The binder covered a nonpolar patch where strands and helices of the target meet, bordered by charged side chains and loops. The target was phospholysine phosphohistidine inorganic pyrophosphate phosphatase from ticks (Ixodoidea), and the binder was a three-helix minibinder of 94 residues. All structures and effects described here were predicted by computer, not measured.

Target sequence: MSKLAWLRKPIRGVLMDITGVLYESGERKAIEGSTEAIKMLRSADIPFRFITNETQKTREQLDGLLHQLGYDVFEKEIIMCVPAAKKFIRDLSYRPFLLVHPNVEPEFQDCDQFSPNCVIVGDAAENFTYENLNQAFHVLNNNKDSILISLGKGKYYREHGNLVLDVGPFAAALEFASERQAIVIGKPGEEFFRMALDDMKLRPDEVVMIGDDIVGDVGGAQSVGMRGILVRTGKYRTADEAHATVKPDAIVKNLKEVIDRIVSMDRPYKPILPQ

Starting binder sequence: SSSSSNLTPEEKEEEDRRLMKHIRRIFKKLQKMVASGNDDAATVFTMYLAVKVLLQQLKSLHHQTEESKEIAKILRKIRKKLYARNDNYGDDDN

Here is the predicted structure of the unmutated complex.
């Protein structure tokens, strides 16, 4: 397939992961070219959003980090699990027990948490204690009207050279013990990608997804009809280019290379008007 | 799967009632928001996801009812309408 075939269809919007695309986890600097890429999108009036499974930071904290790294972005351009869970809880008047990272606990401060009828589990890190897990279990087991919400369901990730558990094993423990099936919010879930498309008011075939995760980003986006572009930054591995089931629409060096190609295209068709 | 095969008939009926309570609560709100057409993306897709997952749990426990089957049927129509929102952005252009 031509390296440029993905450019034949109009591109009216861009969806991006953050970690591994804008900055490397644990580093205090932007990935080469990425700040310029965002400036180019802004200057070209091409709509963009970020879609992330980050659950240890609030949207405000993540926005602040990106500004410290030199990115011209807004909180409303960041699509995350916690805001979706918060709105769900409030709109339906659920009373949550929170098993989440301390940084995100304040996001739920205006929710009634007395006599909980749901459990929200995120990547709680040091809050994954025997005591806290048993408290979550008691909510699920002792209140038959309760539901379980998980913010992502990843198995593990790499931190400082070691594999560490993500939220998935802890959600699975609660599912097993309580015999509940978790409502999982996040990538690669079809609904999470469609949430982003609806927020942008664009069709799937007009938006490209750019990420460093062959399955979570590229595969997830392609499942809803978007083009998926793999960057060679972040957690990219050479073996990803020969992935058994996920075939990116293109593989490029970094975000700037993708955006350079998008911005240089002739674009006679305007973005879809808000409905 | 998380089957509750050790429950008595009475306990299974009670569990069905509790699952259906959540399904009805979320589904009613979802139907209103879809019918209004003026809804937040995060809310609509999250409620759709929630109803879908709870119906799947009910089915995996072999506890489907005429009501739950009817909700599943309507939910499929809602899915088509929600996905058509994405698929039809810009259709008023020639």
């Amino acid at each position: 397939m031509s390296k440029l075939a993905w450019l034949r269809k109009p591109i009216r919007g861009v969806l991006m992961d953050i970690t591994g695309v804008l900055y490397e986890s644990g580093e205090r600097k932007a990935i080469e070219g990425s700040t310029e890429a965002i400036k180019m999108l802004r200057s070209a009036d091409i709509p963009f959003r970020f879609i992330t499974n980050e659950t240890q930071k609030t949207r405000e904290q993540l926005d602040g980090l990106l500004h410290q790294l030199g990115y011209d972005v807004f909180e409303k351009e960041i699509i995350m699990c916690v805001p979706a869970a918060k709105k769900f809880i409030r709109d339906l008047s659920y009373r949550p027990f929170l098993l989440v990272h301390p940084n995100v606990e304040p996001e739920f401060q205006d929710c009634d948490q007395f006599s909980p009828n749901c459990v929200i589990v995120g990547d709680a890190a040091e809050n994954f204690t025997y005591e806290n897990l048993n408290q979550a279990f008691h909510v699920l087991n002792n209140n038959k009207d309760s539901i379980l919400i998980s913010l992502g369901k990843g198995k593990y990730y790499r931190e400082h050279g070691n594999l560490v558990l993500d939220v998935g094993p802890f959600a699975a423990a609660l599912e097993f013990a309580s015999e509940r099936q978790a409502i999982v919010i996040g990538k690669p879930g079809e609904e999470f990608f469609r949430m982003a498309l609806d927020d942008m008011k664009l069709r799937p075939d007009e938006v490209v997804m750019i990420g460093d995760d062959i399955v979570g980003d590229v595969g997830g986006a392609q499942s809803v009809g978007m083009r998926g572009i793999l960057v060679r930054t972040g957690k990219y591995r050479t073996a990803d280019e020969a992935h058994a089931t996920v075939k990116p629409d293109a593989i490029v060096k970094n975000l700037k290379e993708v955006i350079d190609r998008i911005v240089s295209m002739d674009r006679p068709y305007k973005p879809i008007l808000p409905q | 799967s998380s089957s509750s095969s050790n429950l008595t008939p009475e306990e299974k009926e009670e569990e069905d009632r509790r699952l259906m309570k959540h399904i009805r609560r979320i589904f009613k709100k979802l139907q209103k928001m879809v019918a209004s057409g003026n809804d937040d993306a995060a809310t609509v897709f999250t409620m759709y996801l929630a109803v879908k997952v709870l119906l799947q749990q009910l089915k995996s426990l072999h506890h489907q009812t005429e009501e739950s089957k009817e909700i599943a049927k309507i939910l499929r129509k809602i899915r088509k309408k929600l996905y058509a929102r994405n698929d039809n952005y810009g259709d008023d252009d020639n």

The binder's helix 2 lay across target F88, I183 and I185. Helix 1 ran beside target L92, Y94 and D145, while helix 3 faced target E190, R194 and D198. Each mutant was compared with the parent sequence, meaning the best design up to that point.

F45W with N86Q made computed binding go up. In helix 2, F45 had rested against target R194 and M195; tryptophan kept both, reached E191 and donated a hydrogen bond to D198. In helix 3, N86 had hydrogen-bonded only to target R194. The longer glutamine also bonded to that residue's backbone and to D198, and lay against L197 and P204. These additions probably outweighed the loss of the salt bridges from binder R79 and D87, though neither substitution was tested alone. Both entered the parent sequence.

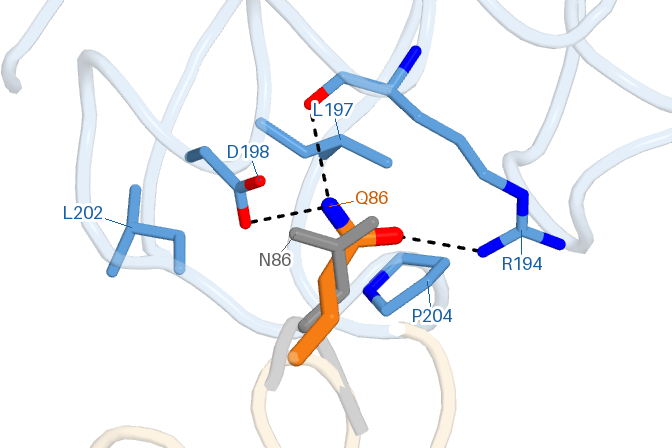
N86Q beside target R194, L197, D198, L202 and P204, with the old side chain gray, the new one orange and target residues blue. Each close-up shows one of several predicted models, with close polar atoms joined by dashes; the text follows the consensus of the predictions, so the two can differ.

The modelled interaction got weaker with L49A and Y89Q. L49, in helix 2, had touched target I183, I185 and E191, whereas alanine reached only E191. In the tail after helix 3, Y89 had hydrogen-bonded to target D198 and leaned on D198, K201 and L202; glutamine kept K201 and bonded to the L202 backbone. Both substitutions removed nonpolar surface, a plausible cause of the decline, and neither was kept.

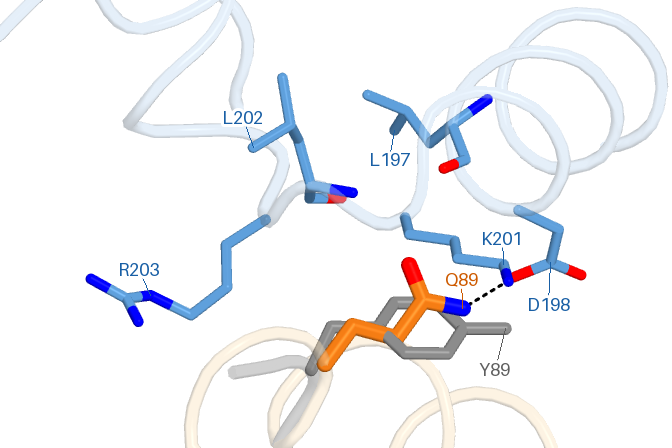
Y89Q among target L197, D198, K201, L202 and R203.

Combining T43L, V53T and L61H, all in helix 2, made the modelled interaction stronger. T43 had only grazed target K87 and D91, and the larger leucine settled against both. T53 occupied valine's place on target Q181 and I183, while H61 brushed target E179, where leucine had made no lasting contact. Binder K29 also gained a salt bridge to target D91, binder M47 reached the same residue, and binder S5 hydrogen-bonded to target E179. A closer fit around target D91 may explain the gain, but the credit belongs to the set, and all three joined the parent sequence.

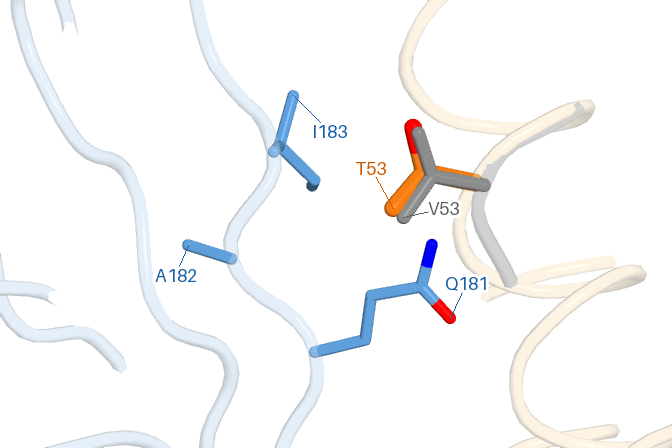
V53T next to target Q181, A182 and I183.

With Y48K and Q86W, computed binding went down sharply. Y48 in helix 2 had lain against target E191, and lysine instead paired with target D198. W86 held no stable contact, giving up glutamine's hydrogen bonds to target R194 and D198. The binder shifted on the target, and its H22 lost touch with target I147. Tryptophan may have been too bulky for glutamine's site, or the new lysine may have drawn the helix out of place. The mutant was discarded.

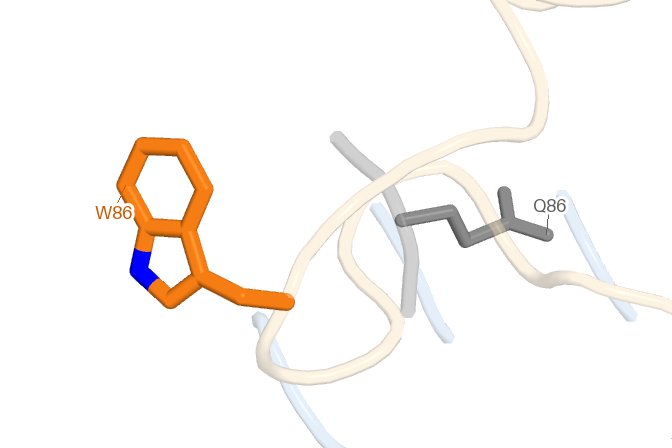
Q86W, with the old binder laid onto the new pose and no target residue near enough to draw.

S2L, R18V and R25W together left computed binding about level. Position 2, in the leading loop, had no regular partner as either residue. In helix 1, V18 touched target K144 and D145 as arginine had. W25 preserved arginine's contact with target L92, including the backbone hydrogen bond, and added Y94. The parent sequence was retained.

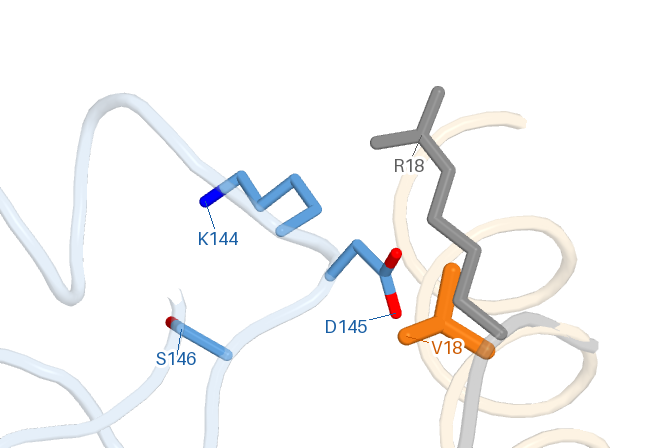
R18V near target K144, D145 and S146.

Pairing S2L with M47T scarcely changed the modelled interaction. L2 again found no partner. M47 in helix 2 had spanned target F88, D91 and L92, while the shorter threonine met only F88, suggesting that methionine's longer reach was dispensable. Neither substitution was adopted.

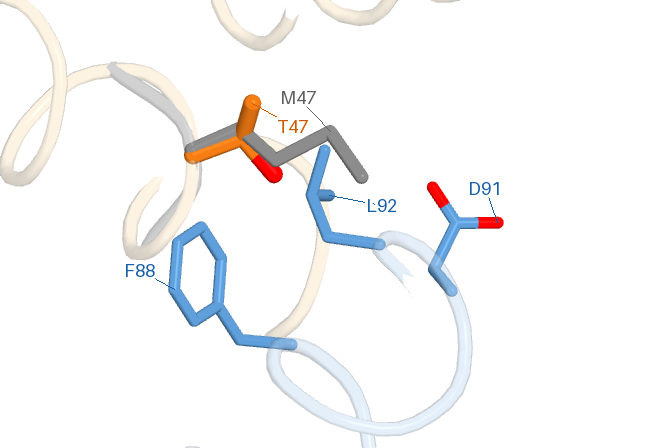
M47T with target F88, D91 and L92.

Computed binding held steady for R25W plus T46V. W25 again added target Y94. In helix 2, valine replaced threonine's hydroxyl with a methyl group, keeping target F88 and I185 and gaining A84. Although valine's chemistry suited this nonpolar patch, the extra contacts brought no evident benefit, and the parent sequence stood.

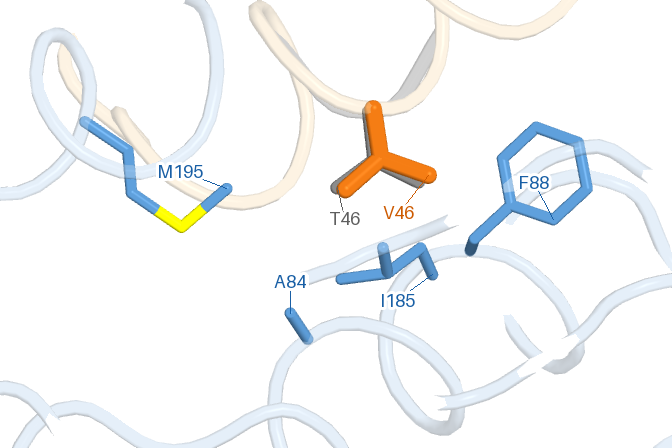
T46V amid target A84, F88, I185 and M195.

A mutant with just S2L and R18V was predicted to bind about as well as the parent sequence. Position 2 remained unengaged, and V18 still lay against target K144 and D145, so a positive charge at position 18 appeared unnecessary. The pair was set aside.

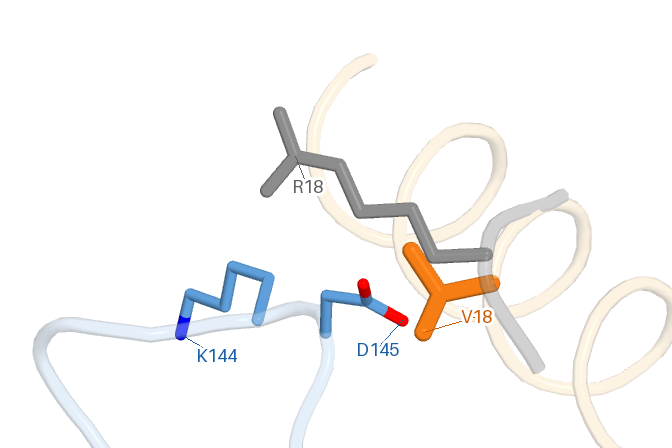
R18V beside target K144 and D145.

R25W with R79K made no appreciable difference to the modelled interaction. W25 covered target Y94 as well as L92. Position 79 in helix 3 had no persistent target contact as arginine or lysine, consistent with its tolerating the exchange. Neither was carried forward.

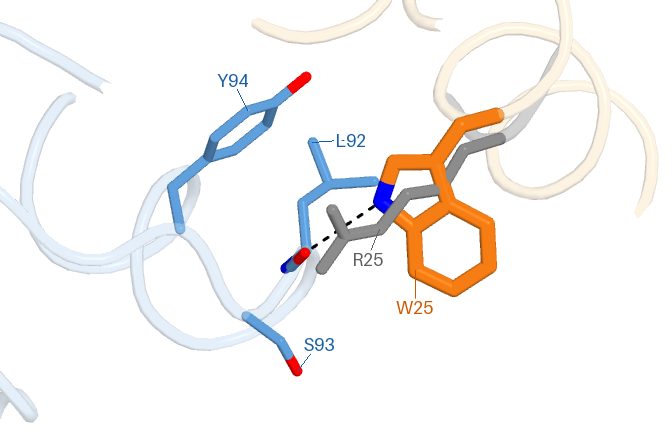
R25W alongside target L92, S93 and Y94.

When T46V was combined with Q64E, computed binding stayed much the same. V46 once more added target A84, and position 64, in the loop after helix 2, lacked a stable partner with or without a negative charge. The parent sequence did not change.

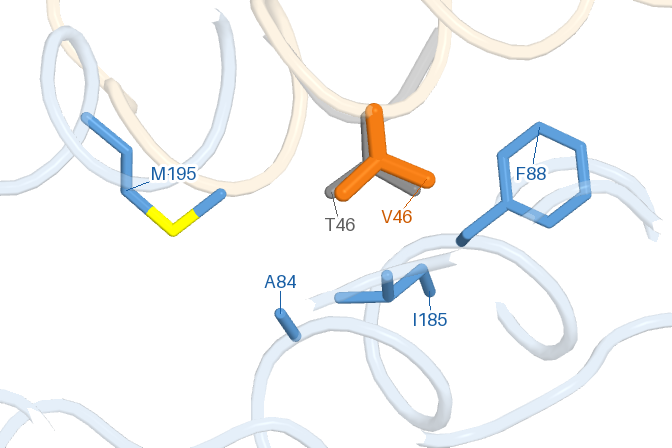
T46V and the surrounding target residues A84, F88, I185 and M195.

The modelled interaction was essentially unaltered by T46V, M47T and R76K. V46 gained target A84, T47 gave up target D91 and L92, and both stayed on F88, which may have mattered more. Position 76 in helix 3 engaged the target in neither form. None of the three was kept.

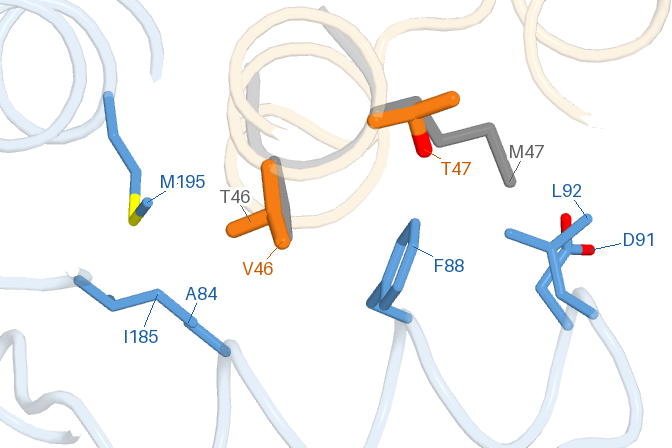
T46V and M47T with target A84, F88, D91, L92, I185 and M195.

Y83E and D87A, both in helix 3, left computed binding near that of the parent sequence. Y83 had hydrogen-bonded to target E190 and rested on E190 and R194. Glutamate let go of E190 but formed a salt bridge with R194, possibly an even trade. Binder position 87 only skimmed target R203 and P204, before and after. This mutant was not taken further.

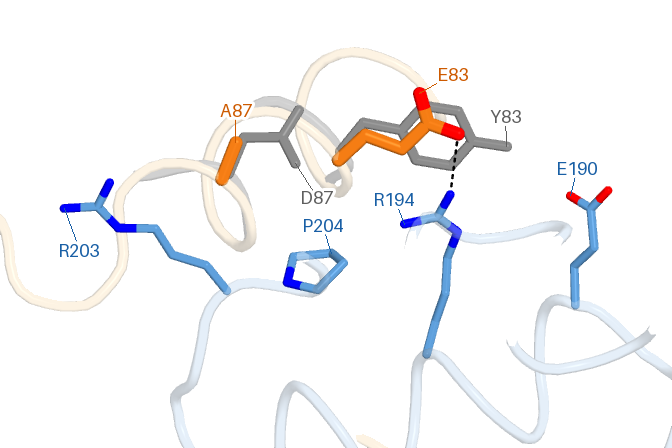
Y83E and D87A near target E190, R194, R203 and P204.

Putting R25W together with Y83E gave a modelled interaction of similar strength. W25 added target Y94, and E83 again exchanged target E190 for a salt bridge to R194. Binder R79 now paired with target E190 and E191 but also approached the like-charged R194, which may have offset any benefit. The parent sequence remained in place.

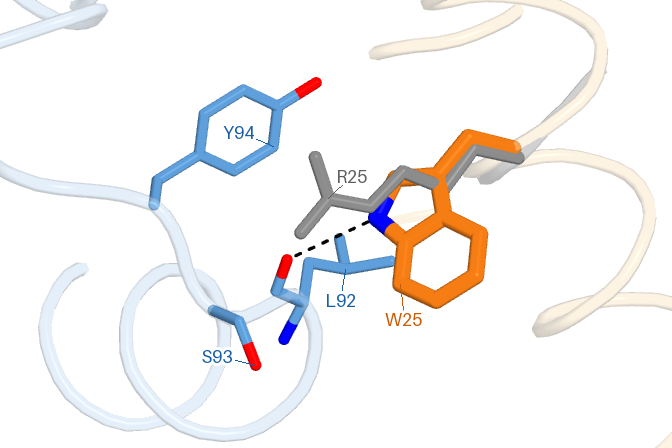
R25W next to target L92, S93 and Y94.

For R25W, M47T and D87A combined, computed binding hardly moved. W25 lay on target L92 and Y94, this time without the backbone hydrogen bond, T47 kept only target F88, and A87 grazed target R203. Binder K29 lost its salt bridge to target D91 while binder E15 gained one to target K144, perhaps in compensation. These substitutions were dropped.

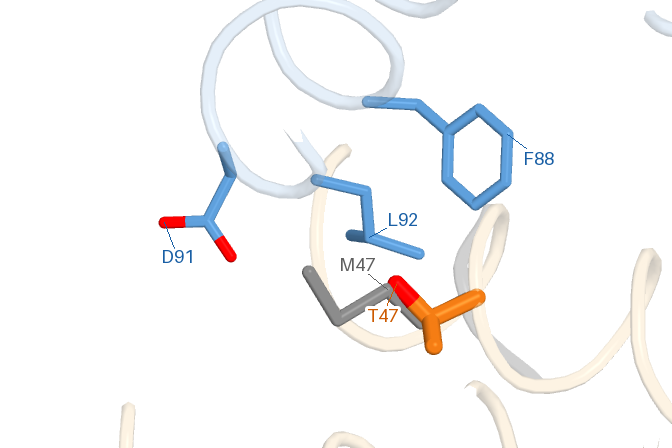
M47T beside target F88, D91 and L92.

The best design overall carried T43L, F45W, V53T, L61H and N86Q. Its computed binding was far above that of the starting binder, and its interface was predicted with confidence.

Final binder sequence: SSSSSNLTPEEKEEEDRRLMKHIRRIFKKLQKMVASGNDDAALVWTMYLAVKTLLQQLKSHHHQTEESKEIAKILRKIRKKLYARQDNYGDDDN

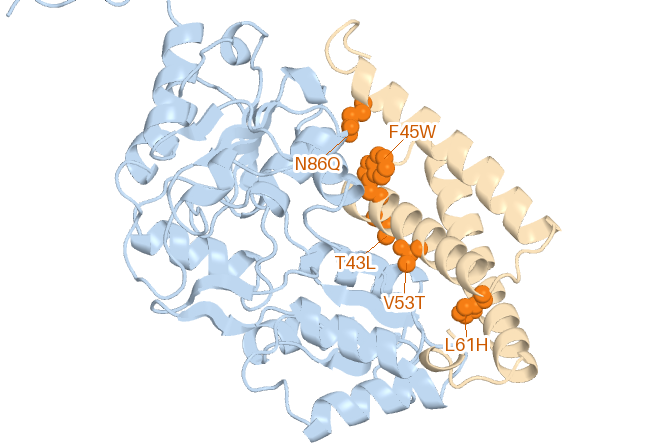
The whole final complex, with the target pale blue, the binder pale orange and side chains that differ from the start as orange spheres.

The predictions favored a binder whose helix 2 covered target F88, I183 and I185, with leucine at 49 and either threonine or valine at 46. At the charged rim, they favored side chains that both packed and hydrogen-bonded: binder W45, Q86 and Y89 all converged on target D198. Leucine at 43, against target K87 and D91, was favored in company with binder T53 and H61. Binder positions 18, 25, 47, 83 and 87 accepted quite different side chains without gain, and changes away from the interface did little. The combinations to avoid, by these predictions, were smaller side chains at 49 and 89, and above all lysine at 48 with a bulky aromatic in place of Q86.